The target is a YopX protein domain-containing protein from Clostridium.

Target sequence: MSRQIKFRAWHKNSNHMCQNVKTDLLERDYLIFMQYTELSDINGDNIYEGDIVYQTSKILSSEDINFTGEVKFYDGSWWIDNGINAIYLFNKYCENRIVGNRFEGLRY

Starting nanobody, numbered sequentially rather than by an antibody scheme: QLQLVESGGGLVQAGGSMRLSCAASRNIISYNMGWHRQAPGKQRELVAKIFGGYTDYADSVKGRFTISRDNTKNTVYLQMNSLKVEDTAVYYCAASRTSSSPLYWGQGTQVTVSS

Here is the predicted structure of the unmutated complex.
Amino acid sequence: MSRQIKFRAWHKNSNHMCQNVKTDLLERDYLIFMQYTELSDINGDNIYEGDIVYQTSKILSSEDINFTGEVKFYDGSWWIDNGINAIYLFNKYCENRIVGNRFEGLRY
Amino acid sequence: QLQLVESGGGLVQAGGSMRLSCAASRNIISYNMGWHRQAPGKQRELVAKIFGGYTDYADSVKGRFTISRDNTKNTVYLQMNSLKVEDTAVYYCAASRTSSSPLYWGQGTQVTVSS
Repeated sequence: MSRQIKFRAWHKNSNHMCQNVKTDLLERDYLIFMQYTELSDINGDNIYEGDIVYQTSKILSSEDINFTGEVKFYDGSWWIDNGINAIYLFNKYCENRIVGNRFEGLRY
Repeated sequence: QLQLVESGGGLVQAGGSMRLSCAASRNIISYNMGWHRQAPGKQRELVAKIFGGYTDYADSVKGRFTISRDNTKNTVYLQMNSLKVEDTAVYYCAASRTSSSPLYWGQGTQVTVSS
């Protein structure tokens, strides 16, 4: 089993998101790197660190999940974190939808 | 089918304030909601958008306009402060769910800023 280790990067001077960034550029101070989480959203799009993600329950219940936050890594896990609360990015009973990222803002 | 109805437009003096409302016909929690405007002879432009506590603004309105939403009332607001004559336009409420462009539009409300 192999890990998919890949990155995208925000170019601070041009305000541009760079895809498929090679690891030999990791030391460049004008790039902000975002790691691939190895998870995809409901549209099949790869979820990266810094994505803004909307998580909802697949199963209707008295406590439906409706949570939006930024994808961050800490405490050994990937989280959706809104600055006040956080929930795990992975939950087999939920689905994720990318709604933007912290550099480019909201998708339409 | 989602229906959007704008209200709150009218005539206001430059430097004044105005609040627009957009009433939705159903729950909007899963929608990217936004305001656009179209001045006479110009193309429609994005003003502001909001999803789940995240907001974006056009540069021309940053610091003066605030978008907000009340999901319990299925309503989106645009608070417009320090209004300028160039803010004169028809303001449209828009909603999107999964695409790069809005799927639903309101009919618009006129905002006229006089000097």

All structures and effects described here are computed predictions, and none has been measured in the laboratory.

The first round combines the binder mutations N32Y and D56I. Asn32 in CDR1 hydrogen-bonds to the backbone of target Arg107 and rests on Tyr108, while Asp56 in CDR2 touches target Gly105 and bonds to the backbone of Leu106. The variant is predicted to bind far less avidly than the parent sequence, the best design so far, which is retained. No reliable binding mode emerges. Losing polar links to the target backbone may be responsible, but the mutations cannot be judged separately.

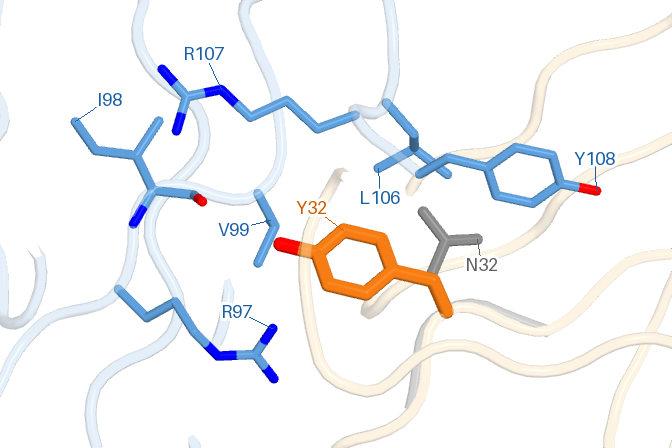
N32Y laid onto the parent's pose beside target Arg97, Val99 and Leu106 to Tyr108, with the old side chain gray, the new one orange and target residues blue. Only one of the repeated predictions is pictured each time, with dashes for its possible hydrogen bonds; the text goes by what most predictions agree on, which may be fewer bonds.

Round two tests I29Y in CDR1, where isoleucine lies against target Asn66. The binder carrying it is expected to underperform the parent sequence and is set aside. The tyrosine contacts target Glu63 instead, and binder Asp56 loses its hydrogen bond to target Leu106, suggesting that the larger ring disturbs the fit beyond its own site.

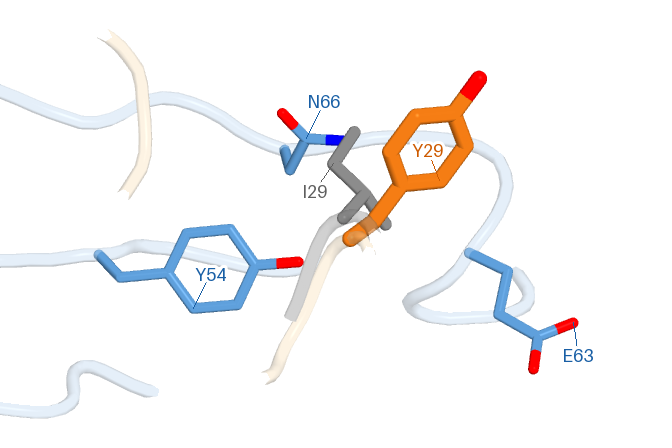
I29Y with target Tyr54, Glu63 and Asn66.

Round three pairs K49W with P102L. Lys49 in CDR2 bonds to the backbone of target Leu106 and lies along both that residue and Tyr108, which Pro102 in CDR3 also touches. Relative to the parent sequence, predicted binding deteriorates sharply, and both mutations are dropped. The complex cannot be modelled with confidence. Tryptophan may fit poorly where a slender lysine reaches the backbone, although replacing the proline could also contribute.

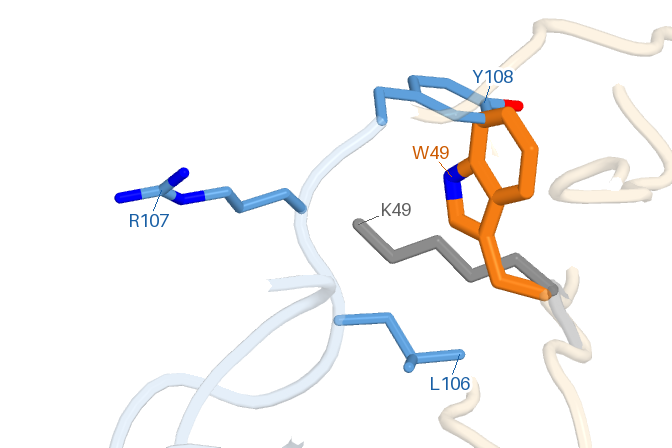
K49W laid onto the parent's pose, with target Leu106, Arg107 and Tyr108.

Round four introduces N32F and F51L. Asn32 engages target Arg107 and Tyr108, and Phe51 in CDR2 sits among target Tyr54, Thr68, Arg97, Val99 and Leu106. The variant's computed affinity stays roughly level with that of the parent sequence, which remains in place. Phe32 gives up the hydrogen bond but spreads over target Val99, Leu106, Arg107 and Tyr108. Leu51 packs only against target Tyr54 and Val99, with a backbone bond to Thr68, and binder Ile29 and Ser30 lose their contacts. Gains and losses may simply cancel.

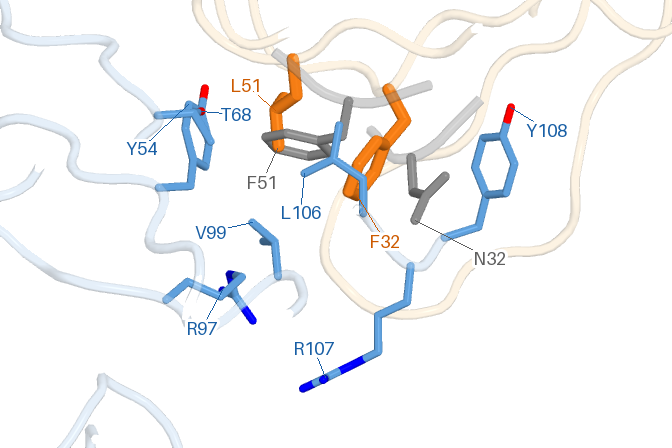
N32F and F51L with target Tyr54, Thr68, Arg97, Val99 and Leu106 to Tyr108.

Round five makes G52R in CDR2 and S100G in CDR3, at residues that only graze target Thr68 and Tyr108, respectively. The predicted result is that binding deteriorates severely, so neither is kept. No dependable pose is available to explain why. Arginine may lack room where glycine fits, or the new glycine may loosen CDR3.

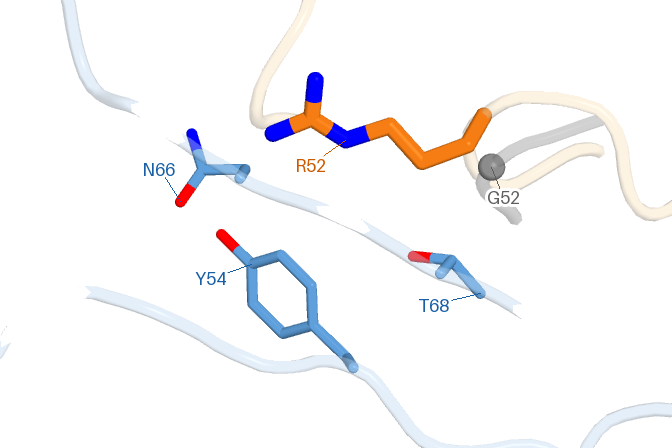
G52R with target Tyr54, Asn66 and Thr68.

Round six tests S30P. This CDR1 serine touches target Tyr54 and bonds through its backbone to target Arg97. The mutation seems to help binding in the model, and it enters the parent sequence. Proline preserves those interactions and adds contact with target Glu63, which also forms a salt bridge with the binder's own Arg97. These gains, perhaps aided by a stiffer loop, appear to outweigh packing lost against target Asn66 and Tyr108.

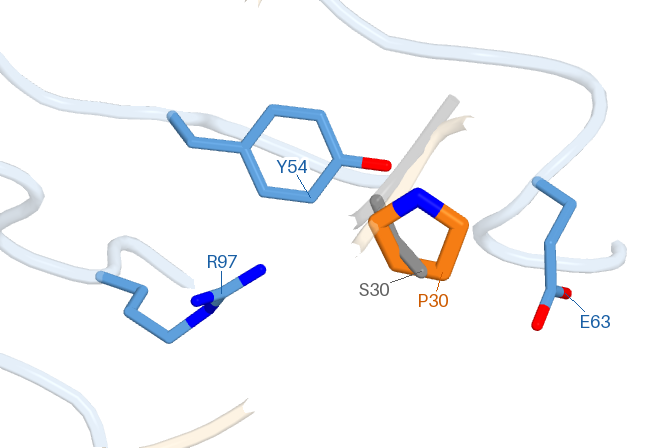
S30P with target Tyr54, Glu63 and Arg97.

Round seven applies I29N to the new parent, in which Ile29 leans on target Tyr54. The variant is expected to bind less avidly than the parent sequence, and isoleucine stays. Asparagine merely brushes target Tyr54, Glu63 and Asn66, so it probably surrenders nonpolar contact without finding a polar partner.

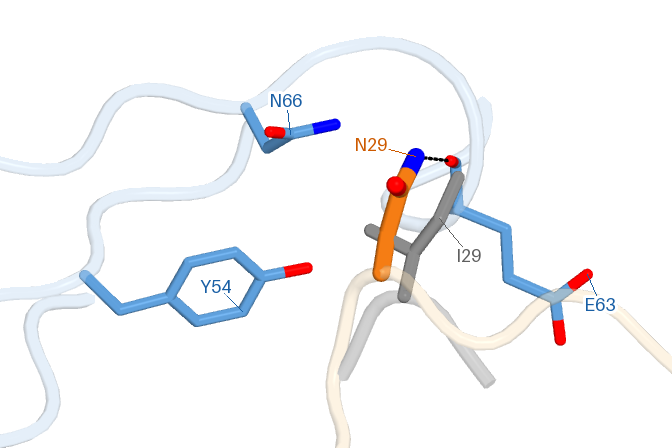
I29N with target Tyr54, Glu63 and Asn66.

Round eight shortens a CDR2 residue that scarcely reaches target Leu106, through I50V. The binder carrying it approximately matches the parent sequence in predicted binding and is not adopted. Valine makes the same marginal contact, which suggests that the extra carbon of isoleucine matters little to the interface.

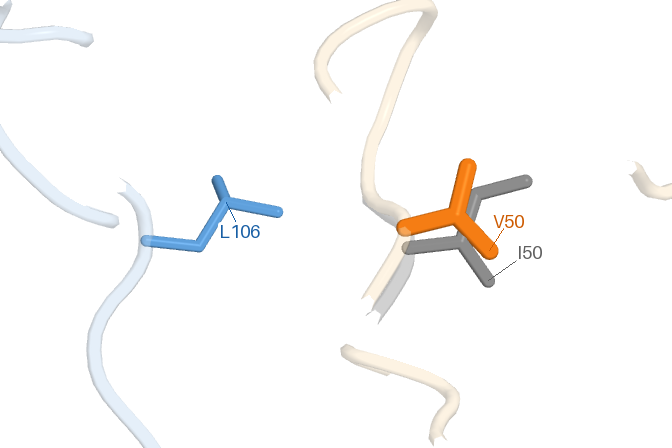
I50V with target Leu106.

Round nine combines P30D and N32F. Pro30 contacts target Tyr54 and Glu63 and makes a backbone bond to target Arg97, while Asn32 still engages target Arg107 and Tyr108. Relative to the parent sequence, modelled binding improves, and both mutations are carried forward. Asp30 keeps the backbone bond and now hydrogen-bonds to target Tyr54 as well as touching it, although the salt bridge to target Glu63 disappears. Phe32 again covers target Val99 and Leu106 to Tyr108, a largely nonpolar patch suited to a phenyl ring. Either mutation, or both, could account for the gain.

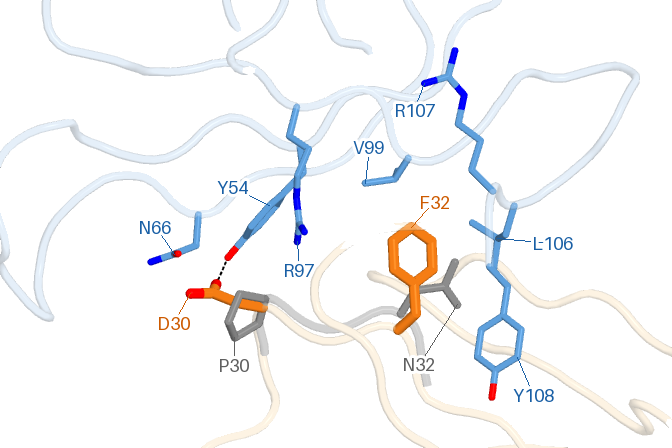
P30D and N32F with target Tyr54, Arg97, Val99 and Leu106 to Tyr108.

Round ten tests F51W, enlarging the ring that lies among target Tyr54, Arg97, Val99 and Leu106. The variant's predicted affinity sinks far below that of the parent sequence, so phenylalanine is retained. No credible arrangement of the complex is found. The indole is plausibly too large for a site bordered so closely by target side chains.

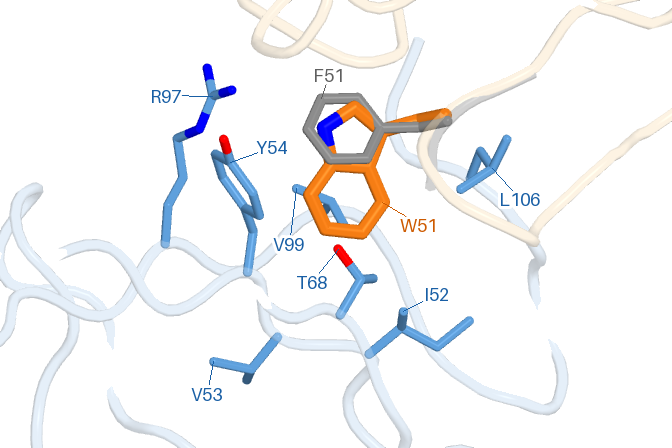
F51W laid onto the parent's pose, with target Tyr54, Thr68, Arg97, Val99 and Leu106.

Round eleven couples the reversion F32N with Y54S. Phe32 covers target Val99 and Leu106 to Tyr108, and the binder's Tyr54, in CDR2, lies across target Ile52, Thr68, Gly69 and Leu106. The computed outcome is a steep deterioration in binding, and the pair is discarded. The variant has no reliable pose. Because earlier designs dock with Asn32, suspicion falls on the loss of the tyrosine ring, though Y54S is not tested alone.

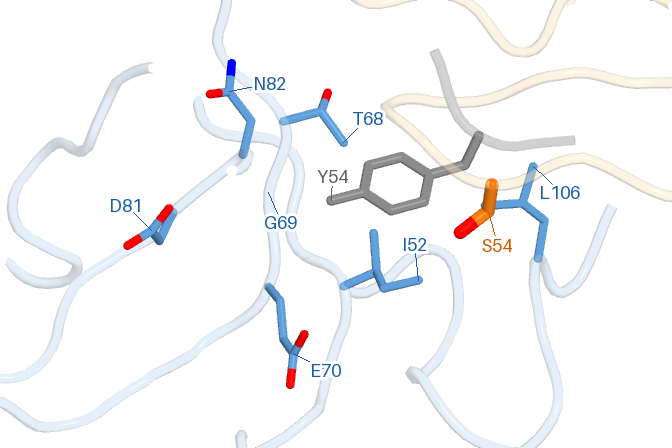
Y54S with target Ile52, Thr68, Gly69, Glu70 and Leu106.

Round twelve makes S96M in CDR3, where the serine now has no stable contact with the target. In the model this appears to help binding, and the variant becomes the parent sequence. Methionine reaches target Tyr108, and its flexible, sulfur-containing side chain is a good partner for an aromatic ring, which probably explains the gain. Elsewhere, binder Phe51 and Thr98 pick up target Thr68 and Val99, respectively, while Asp30 and Phe51 release target Arg97 and binder His36 stops packing against Tyr108.

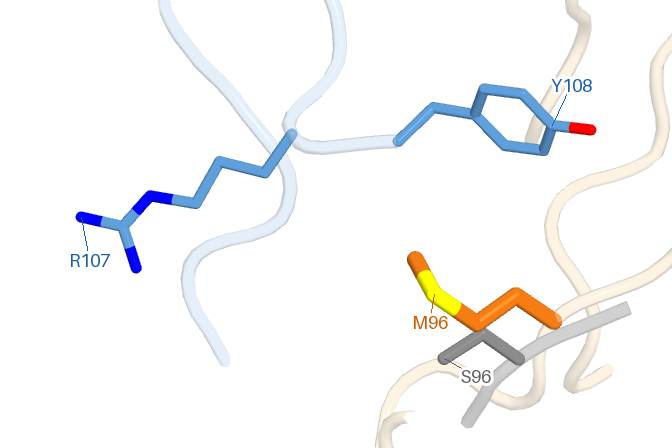
S96M with target Arg107 and Tyr108.

Round thirteen tests F51H, with Phe51 now touching target Tyr54, Thr68, Val99 and Leu106. The variant is predicted to bind less avidly than the parent sequence and is not kept. Histidine hydrogen-bonds to target Thr68 but loses Val99, and binder Tyr54 loses its bond to the backbone of target Glu70. The polar interaction apparently fails to repay the reduced hydrophobic contact.

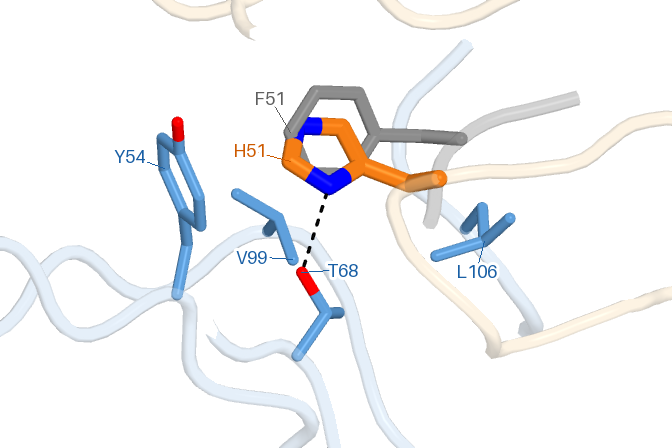
F51H with target Tyr54, Thr68, Val99 and Leu106.

Round fourteen joins F51H, at that same site, with Y54F. Binder Tyr54 covers target Ile52, Thr68, Gly69 and Leu106 and bonds to the Glu70 backbone. The binder carrying both is expected to underperform the parent sequence, which stands. His51 behaves as before, while Phe54, lacking the hydroxyl, makes no hydrogen bond and exchanges target Leu106 for contact with Glu70 and Asn82. Since F51H alone is unfavorable, the value of the hydroxyl remains unresolved.

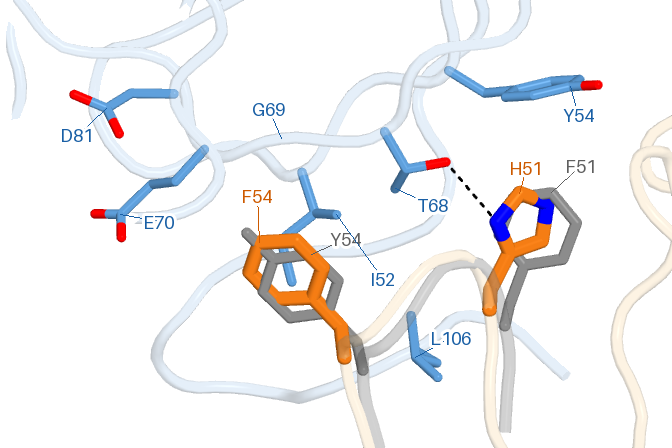
F51H and Y54F with target Ile52, Tyr54, Thr68, Gly69, Glu70 and Leu106.

Round fifteen pairs F51H with I29D, replacing both the phenyl ring beside target Val99 and the isoleucine against target Asn66. Relative to the parent sequence, computed binding deteriorates, and neither is adopted. Asp29 forms a backbone hydrogen bond to target Tyr54 but leaves Asn66, and His51 again bonds to target Thr68 while losing Val99. The histidine could explain the decline by itself.

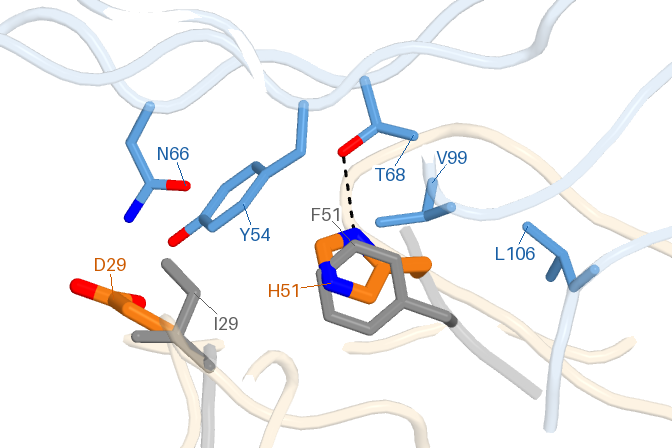
I29D and F51H with target Tyr54, Asn66, Thr68, Val99 and Leu106.

Round sixteen tests D30Y, at the aspartate that touches and hydrogen-bonds to target Tyr54. The variant's modelled affinity falls far below that of the parent sequence, and aspartate stays. The new tyrosine still touches target Tyr54 but makes no hydrogen bond. Serine and proline are accommodated without that bond, so the bulk of the ring probably adds to the penalty.

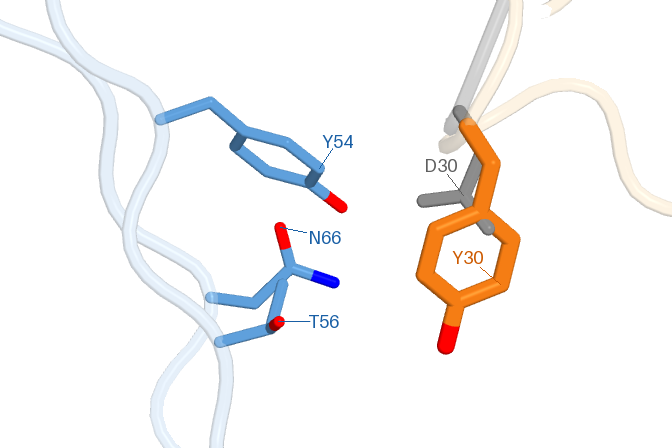
D30Y with target Tyr54, Thr56 and Asn66.

Round seventeen makes A94L in CDR3, where alanine only skims target Tyr108. The prediction is that binding deteriorates, and the mutation is dropped. Leucine does reach Tyr108, but binder Leu103 loses its place on that residue, and binder Phe51 and Thr98 let go of target Thr68 and Val99. The added bulk seems to displace neighbors at an already occupied site.

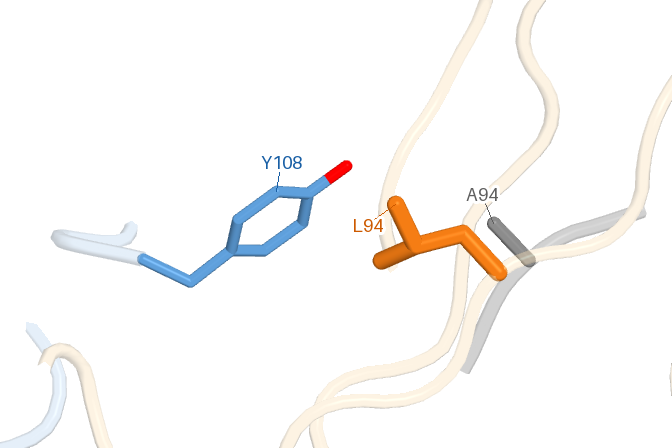
A94L with target Tyr108.

The best design overall is that of round twelve, which differs from the start by S30D, N32F and S96M. It is predicted to bind far better than the starting nanobody, with moderate confidence in the modelled interface.

Final sequence: QLQLVESGGGLVQAGGSMRLSCAASRNIIDYFMGWHRQAPGKQRELVAKIFGGYTDYADSVKGRFTISRDNTKNTVYLQMNSLKVEDTAVYYCAAMRTSSSPLYWGQGTQVTVSS

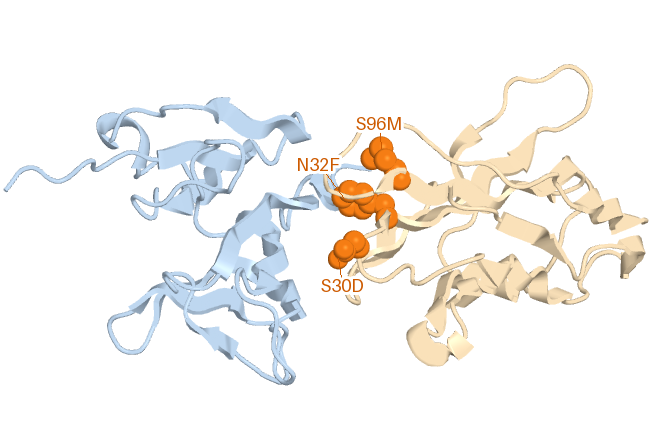
The final complex, with the target pale blue, the binder pale orange and the side chains of S30D, N32F and S96M as orange spheres.

The predictions favor a binder that surrounds target Val99, Leu106 and Tyr108 with well-fitted nonpolar side chains. Phe32 spans this patch, Thr98 touches Val99, and Met96, Leu103 and framework Leu46 gather around Tyr108. Hydrogen bonds complete the site, from binder His36 to Tyr108 and from Lys49 and Asp56 to the Leu106 backbone. In CDR2, position 51 is best served by a hydrophobic side chain no larger than phenylalanine, and position 54 probably needs its ring over target Ile52, Thr68 and Gly69. In CDR1, the models prefer isoleucine at 29 and a compact residue at 30, with aspartate bonding to target Tyr54 in the best design.

They disfavor added bulk at binder positions 29, 51 and 94, a large ring at 30, and polar replacements at 29 and 51. Lys49, Gly52 and Asp56 are also best left alone, although that evidence comes only from paired mutations. Extra hydrophobic surface appears to help where it reaches an open part of the target, and to hurt where it crowds contacts already in place.